Mutations in a minibinder directed at an anti-sigma factor

The target was an anti-sigma factor with the sequence: MPHQPDTLELTPDANAVTAATQWLEGIAEREDWPPKVTFGLTLSLDEALTNIVSYAFKTPPSNGAAPSVTIACRRDGQRILLDVADNGVPYDPTVAELPDLAASLDDADIGGHGTRLMRHYLQDLAYARDGDWNRLTMIVQT

The starting design was a minibinder of 67 residues: RNLNVDGLDDFFKEYALFFVKQLEAKGDEAKAKAKELVDRMNAAGGDEAASYRTFFDLYKAFRFFFR

Predicted complex (target, then binder):
Amino acid sequence: MPHQPDTLELTPDANAVTAATQWLEGIAEREDWPPKVTFGLTLSLDEALTNIVSYAFKTPPSNGAAPSVTIACRRDGQRILLDVADNGVPYDPTVAELPDLAASLDDADIGGHGTRLMRHYLQDLAYARDGDWNRLTMIVQT
Amino acid sequence: RNLNVDGLDDFFKEYALFFVKQLEAKGDEAKAKAKELVDRMNAAGGDEAASYRTFFDLYKAFRFFFR
């Protein structure tokens, strides 16, 4: 089995979430993941990308860079690691609050349930800002 | 309308019932979508993969109609 990560680069448009989840499901089939693992990672990816597509690019990236999302999936022993990176505005989905929550109350409620579903399933959910890039790391135990 | 949640963990069973209830109360279009997804989950017959796939579609429908 190759030990290099599977990667996907996307433009954060209306088709990005579907394309990414189909890509991940293809990996799940190739690797014969248990159905609950496939579900948990696919849900987590959908939630993360939906937030990115909805909010991260309300301000264009610096230096004229094109909006971009990069996804990497790799196995590390008994764990699967899913990294999602975007070059949008800083946004940490691991905290409960957004600066504009009053204007987006229904969106916050939707995101609150998504985050609750993710955190019930994932072993770890970690955020970092690296230069102009957000990075969200999702880890599940197999 | 009986929902067969046998393919889901208890945490996700509670959410499945919650999402169906919310969609059924939201309006005619959401109620029709809920019926479609309830029928699919019942047809899964407790199969884990099909149940979680249908659960995911329930969550996405909830997210769409309550946005």
């Amino acid at each position: 089995m190759p030990h290099q990560p599977d990667t996907l680069e996307l433009t954060p448009d209306a088709n990005a979430v579907t394309a990414a989840t189909q890509w991940l499901e293809g990996i799940a089939e190739r690797e014969d993941w248990p159905p609950k693992v496939t579900f948990g990672l696919t849900l987590s990816l959908d939630e993360a990308l939906t937030n990115i597509v909805s909010y991260a690019f309300k301000t264009p990236p610096s230096n004229g860079a094109a909006p971009s999302v990069t996804i990497a999936c790799r196995r590390d022993g008994q764990r699967i690691l899913l990294d999602v990176a975007d070059n949008g505005v800083p946004y940490d989905p691991t905290v409960a609050e957004l600066p504009d929550l009053a204007a987006s109350l229904d969106d916050a409620d939707i995101g609150g349930h998504g985050t609750r579903l993710m955190r019930h399933y994932l072993q770890d959910l970690a955020y970092a800002r690296d230069g102009d890039w957000n990075r969200l790391t999702m880890i599940v135990q197999t | 309308r009986n929902l067969n949640v046998d393919g889901l963990d208890d945490f996700f069973k509670e959410y499945a019932l919650f999402f169906v209830k919310q969609l059924e109360a939201k309006g005619d279009e959401a109620k029709a979508k809920a019926k479609e997804l309830v029928d699919r989950m019942n047809a899964a017959g407790g199969d884990e993969a099909a149940s979680y796939r249908t659960f995911f579609d329930l969550y996405k429908a909830f997210r769409f109609f309550f946005r």

All structures and outcomes described here were computed, so statements about binding express the predicted quality of the interface and rest on no experiment.

The first step changed lysine 60 to glutamate in helix 3 of the binder, where the lysine had only grazed the target's Asp46. The variant ranked lower than the starting design, which remained the parent sequence, the best design so far and the basis for the next mutation. Glu60 placed a negative charge close to Asp46, and repulsion was the likely cost. The binder's Phe56 and Tyr59 also lost contact with target Asp46 and Gly114, respectively, although its Phe12 gained contact with target Tyr121.

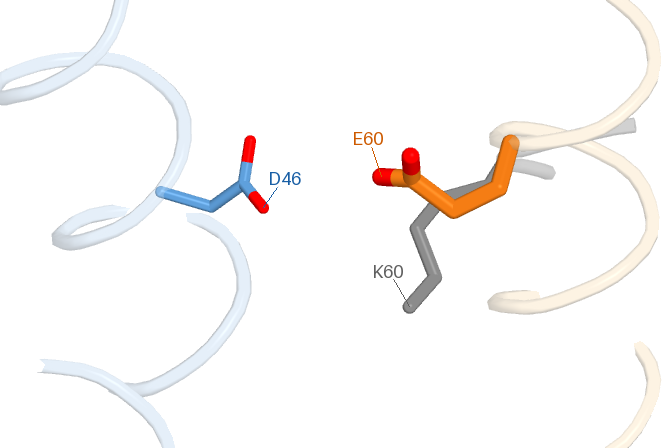
Lysine 60 to glutamate beside target Asp46, with the old side chain in gray, the new one in orange and the target in blue. Each close-up shows one of several predicted models, with close polar atoms joined by dashes; only those that persist from model to model count as bonds in the text.

The next step converted phenylalanine 62 to tryptophan, also in helix 3. The phenylalanine had rested against the target's His113. Predicted binding was unchanged, and the parent sequence was kept. The larger ring retained His113 and also reached target Ile110, but the added nonpolar contact apparently counted for little.

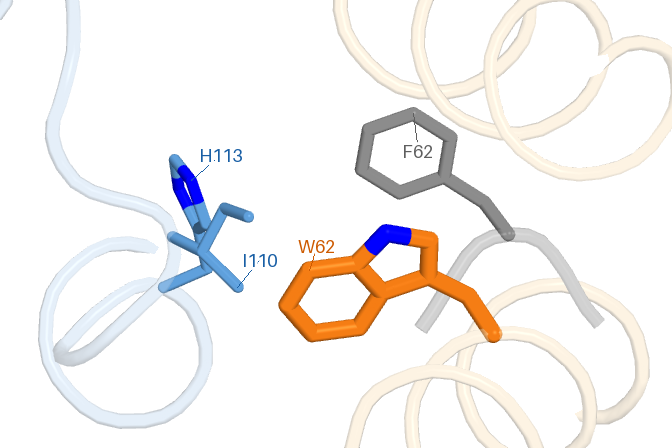
Phenylalanine 62 to tryptophan, with target Ile110 and His113.

Two mutations were then made together, phenylalanine 55 to leucine in helix 3 and arginine 67 to glutamine at the binder's C-terminus. Phe55 had lain against the target's Phe39 and Leu117, while Arg67 had no lasting contact with the target. The pair was predicted to stabilize the complex, and both mutations entered the parent sequence. Leu55 touched only Phe39, and Gln67 stayed free of the target. A smaller hydrophobic side chain may have fitted more easily among the surrounding aromatic rings, but the contacts did not explain the gain, and neither mutation was tested alone.

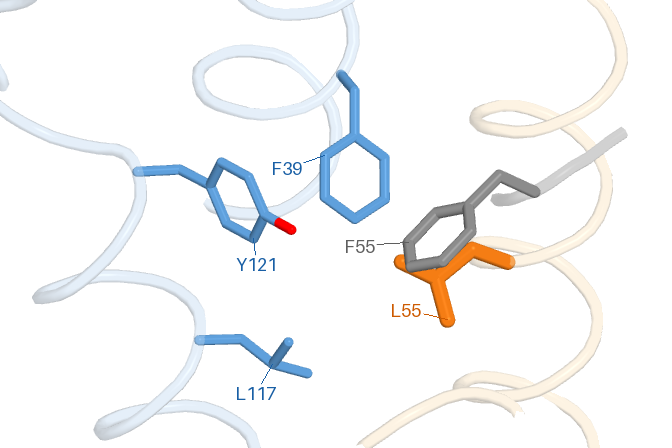
Phenylalanine 55 to leucine, with target Phe39, Leu117 and Tyr121.

In helix 1 of the binder, the following step changed phenylalanine 18 to glutamine. In the new parent sequence, this ring lay against the target's Leu105 and His113. The variant came out behind in the prediction and was dropped. Gln18 kept Leu105 but not His113, and the binder's Phe19 and Phe66 parted from target Leu117 and Ile110, respectively. The cost may have come from this wider loosening more than from the absence of the ring itself.

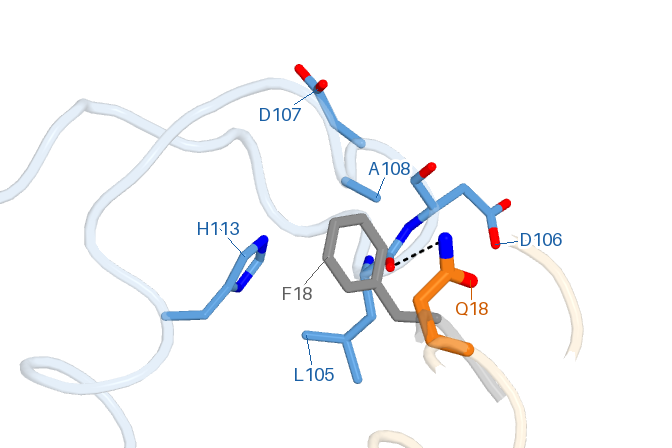
Phenylalanine 18 to glutamine, with target residues including Leu105, Ala108 and His113.

Mutation of phenylalanine 62 to serine removed a helix 3 ring that by then touched both Ile110 and His113 of the target. The variant ranked about level with the parent sequence and was not adopted. Ser62 made no persistent contact, the binder's Tyr59 lost target Gly114 and Leu117, and its Phe66 lost target Ile110. In exchange, binder Phe18 met target Ser104, binder Lys60 met target Asp46, and binder Gln22 formed a hydrogen bond to the backbone of target Ala108. These shifts may have offset one another. Taken with the tryptophan variant, the result suggested that side-chain size mattered little at position 62.

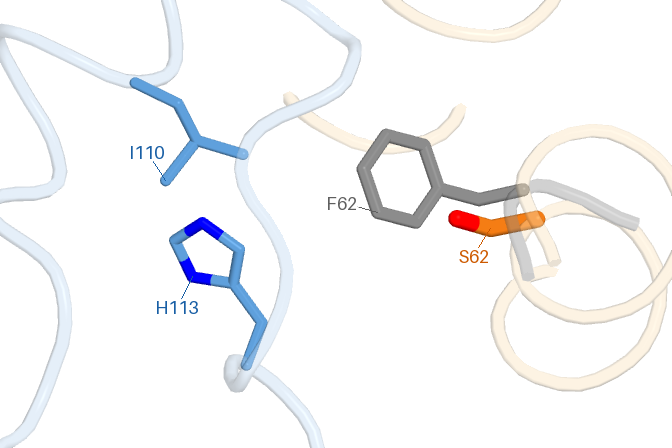
Phenylalanine 62 to serine, with target Ile110 and His113.

Another step combined lysine 21 to tyrosine in helix 1 with phenylalanine 56 to tryptophan in helix 3. Lys21 had no regular partner on the target, whereas Phe56 covered a helical patch formed by target Phe39, Thr42, Leu43 and Asp46. Predicted binding was essentially unchanged, and neither mutation was carried forward. Trp56 covered the same patch, Tyr21 brushed target Leu105, and the binder's Arg63 gained a hydrogen bond to target Thr50. The simplest reading was that one aromatic ring could stand in for another at position 56, although opposing effects of the two mutations could not be excluded.

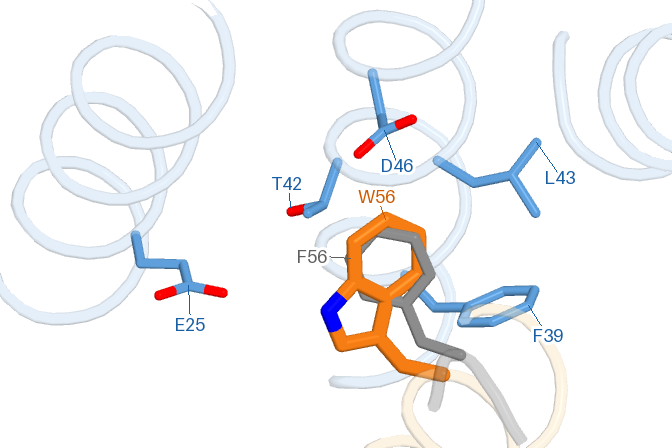
Phenylalanine 56 to tryptophan, with target Glu25, Phe39, Thr42, Leu43 and Asp46.

The next mutation was leucine 55 to lysine, at the helix 3 position that leaned on the target's Phe39. It was predicted to destabilize the complex severely, and leucine was retained. Lys55 still reached Phe39, but contacts changed well beyond it. The binder's Asp9 traded its salt bridge with target Lys36 for a hydrogen bond to target Tyr121, and its Arg53 paired with target Glu25. Binder Phe19 and Phe62 lost target Leu117 and His113, respectively. A charged amino group is costly to remove from water, and placing one in these nonpolar surroundings probably disturbed the seating of both contacting helices.

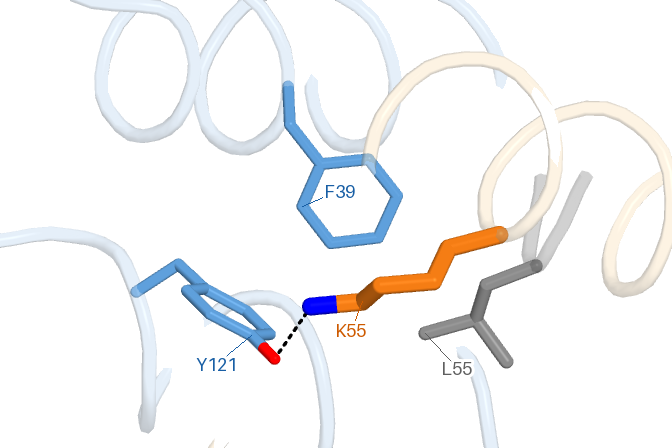
Leucine 55 to lysine, with target Phe39 and Tyr121.

Glutamate 14 to isoleucine altered a helix 1 residue that had made no consistent contact with the target. The variant came out even in the prediction, leaving the parent sequence as it was. Ile14 reached the target's Leu105, a chemically compatible partner, but this aliphatic contact seemed too modest to matter.

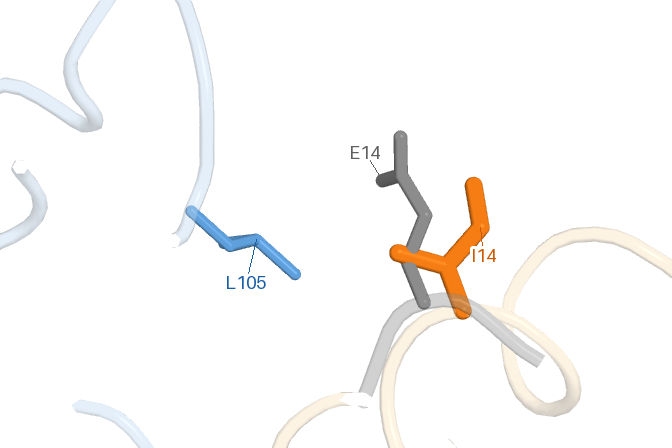
Glutamate 14 to isoleucine, with target Leu105.

Phenylalanine 18 to serine then replaced the helix 1 ring that lay against target Leu105 and His113. The variant ranked about the same as the parent sequence, which was kept. Ser18 touched Leu105 alone, and the binder's Phe66 lost target Ile110. The ring therefore appeared dispensable. Unlike glutamine, serine left the contact between binder Phe19 and target Leu117 intact, which may have accounted for the difference between the two polar replacements.

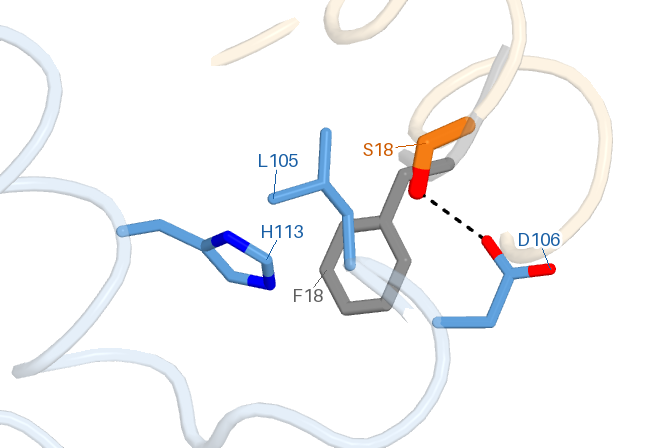
Phenylalanine 18 to serine, with target Leu105, Asp106 and His113.

The next step changed glutamate 14 to phenylalanine, again replacing the helix 1 carboxylate that had no steady partner. Predicted binding was improved, and the mutation became part of the parent sequence. Phe14 settled against the target's Leu105. Isoleucine had removed the same charge and reached the same residue without benefit, so the gain probably depended on the broader, flatter surface that an aromatic ring could offer the leucine.

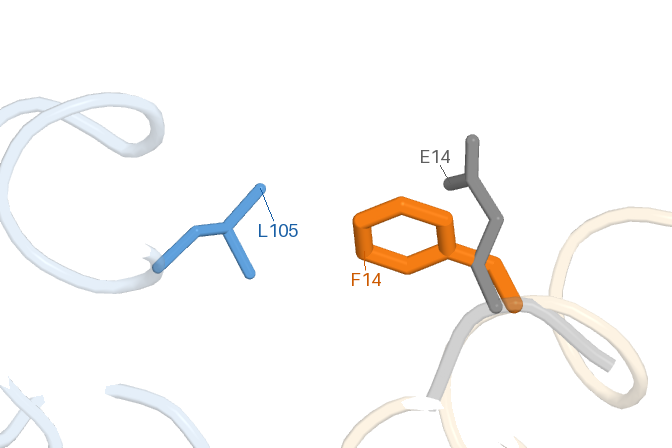
Glutamate 14 to phenylalanine, with target Leu105.

Alanine 49 to leucine and phenylalanine 56 to lysine were introduced together in helix 3. Ala49 had touched the target's Pro35, and Phe56 had covered target Phe39, Thr42, Leu43 and Asp46. The variant ranked far lower, and both mutations were discarded. Leu49 still met Pro35. Lys56 formed a salt bridge with target Glu25 but kept only Phe39 of the original patch. Elsewhere, the binder's Asp9 and Phe12 gained packing contacts, while its Phe11 lost target Arg116 and Tyr121 and its Tyr52 also lost Tyr121. Uncovering the largely nonpolar patch was the likeliest cause, although a contribution from Leu49 could not be ruled out.

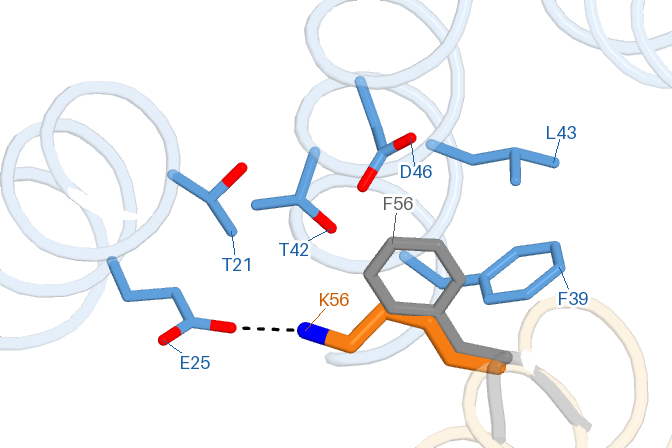
Phenylalanine 56 to lysine, with target Thr21, Glu25, Phe39, Thr42, Leu43 and Asp46.

Near the start of helix 1, phenylalanine 11 to glutamate replaced a ring nestled among the target's Arg116, Leu117, His120 and Tyr121. Predicted binding was reduced, so the phenylalanine stayed. Glu11 formed a salt bridge with Arg116 and still touched His120, but it no longer reached Leu117 or Tyr121. The ion pair apparently could not repay the loss of hydrophobic and aromatic packing.

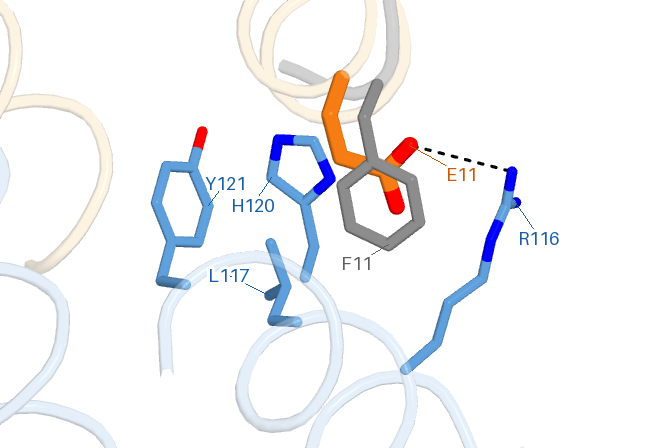
Phenylalanine 11 to glutamate, with target Arg116, Leu117, His120 and Tyr121.

At the adjacent binder position, the next step changed phenylalanine 12 to glycine. This ring had contacted target Phe39, Leu117 and His120 in the starting design, but in the current parent sequence it only skimmed target Tyr121. The variant came out ahead in the prediction and became the parent sequence. The backbone of Gly12 formed a hydrogen bond to Tyr121, while the binder's Asp9 came to lie against that tyrosine and formed hydrogen bonds to both it and His120. Removing a bulky, little-used side chain plausibly let these polar groups approach one another.

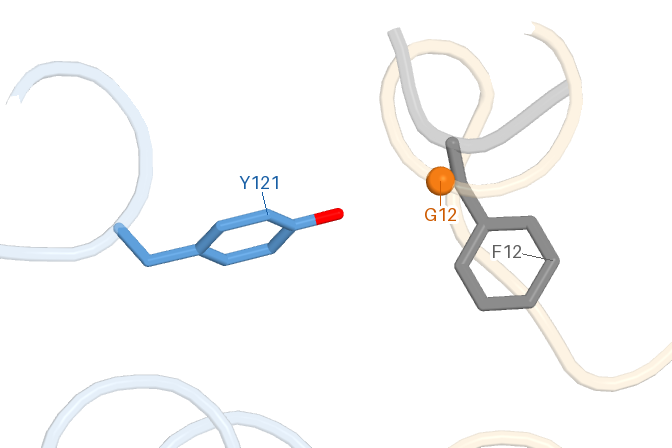
Phenylalanine 12 to glycine, with target Tyr121.

Phenylalanine 11 to tyrosine added a hydroxyl to the helix 1 ring that contacted target Arg116, Leu117, His120 and Tyr121. The mutation was predicted neither to stabilize nor to destabilize the complex and was not retained. Tyr11 lost Arg116 but preserved the other contacts. Set beside the glutamate variant, this suggested that an aromatic ring against Leu117 and Tyr121 mattered more than contact with the arginine.

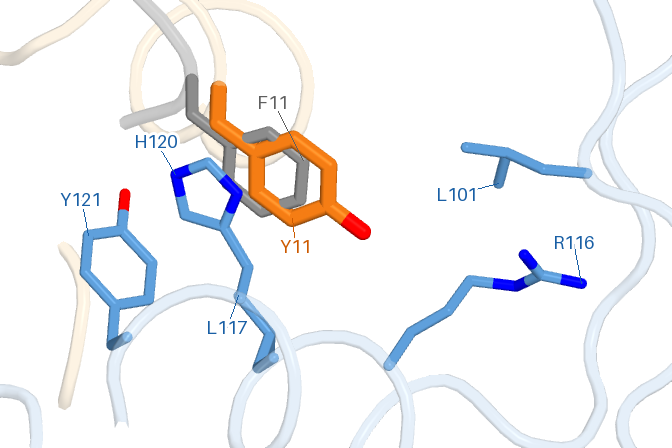
Phenylalanine 11 to tyrosine, with target Leu101, Arg116, Leu117, His120 and Tyr121.

Toward the other end of helix 1, lysine 26 to arginine changed a binder residue with no sustained target contact. Predicted binding was unchanged, and lysine was kept. Arg26 formed a salt bridge with the target's Asp109, but an ion pair at the edge of an interface competes with water, which may have left little net gain.

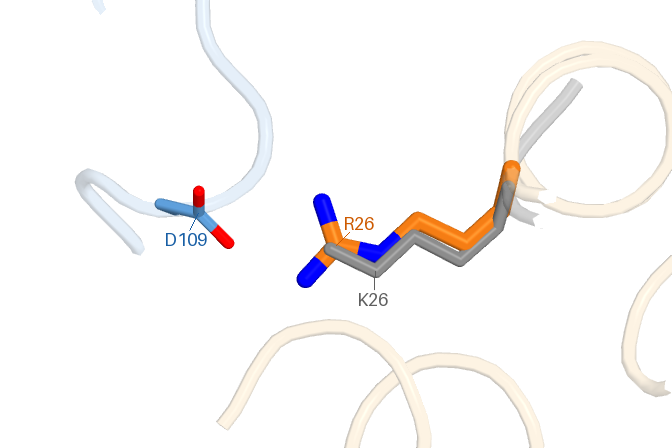
Lysine 26 to arginine, with target Asp109.

Lysine 60 to arginine replaced the helix 3 side chain that made only glancing contact with the target's Asp46. The variant ranked alongside the parent sequence and did not displace it. Arg60 formed a salt bridge with Asp46. Given the earlier result with glutamate, avoiding a like charge here seemed more important than completing an ion pair.

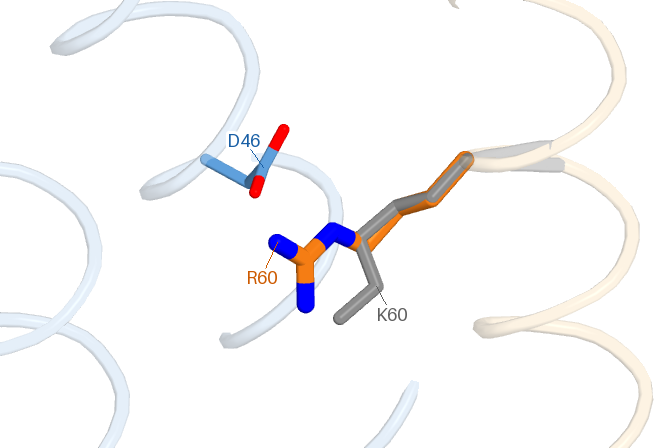
Lysine 60 to arginine, with target Asp46.

The best design overall thus carried phenylalanine 12 to glycine, glutamate 14 to phenylalanine, phenylalanine 55 to leucine and arginine 67 to glutamine. It ranked far higher than the starting design, and its interface was predicted with confidence.

Its sequence was: RNLNVDGLDDFGKFYALFFVKQLEAKGDEAKAKAKELVDRMNAAGGDEAASYRTLFDLYKAFRFFFQ

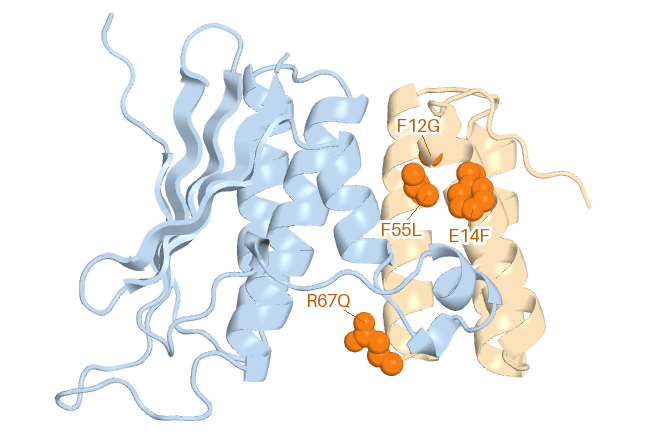
The whole final complex, with the target in pale blue, the binder in pale orange and the side chains that differ from the start as orange spheres.

Against this target, the predictions favored a hydrophobic, largely aromatic binder face laid over the target helices bearing Phe39 and Leu117. They supported phenylalanine or tyrosine at binder position 11, a nonpolar residue such as leucine at 55 and, on the evidence of paired mutations, phenylalanine or tryptophan at 56. The binder's Tyr15, Phe19, Tyr52 and Tyr59 completed this face, and its Arg63 paired with target Asp46 and Glu47, although none of these was varied. Around this center, the predictions favored glycine at binder position 12, with Asp9 hydrogen bonded to target His120 and Tyr121, and phenylalanine at 14 against target Leu105. Binder position 62 accepted large or small side chains, 60 accepted lysine or arginine, and 18 tolerated serine but not glutamine.

The predictions disfavored glutamate at binder positions 11 and 60, and lysine at 55 and probably at 56. Added salt bridges brought no predicted improvement at the rim of the interface and did not appear to make up for lost nonpolar packing at its center.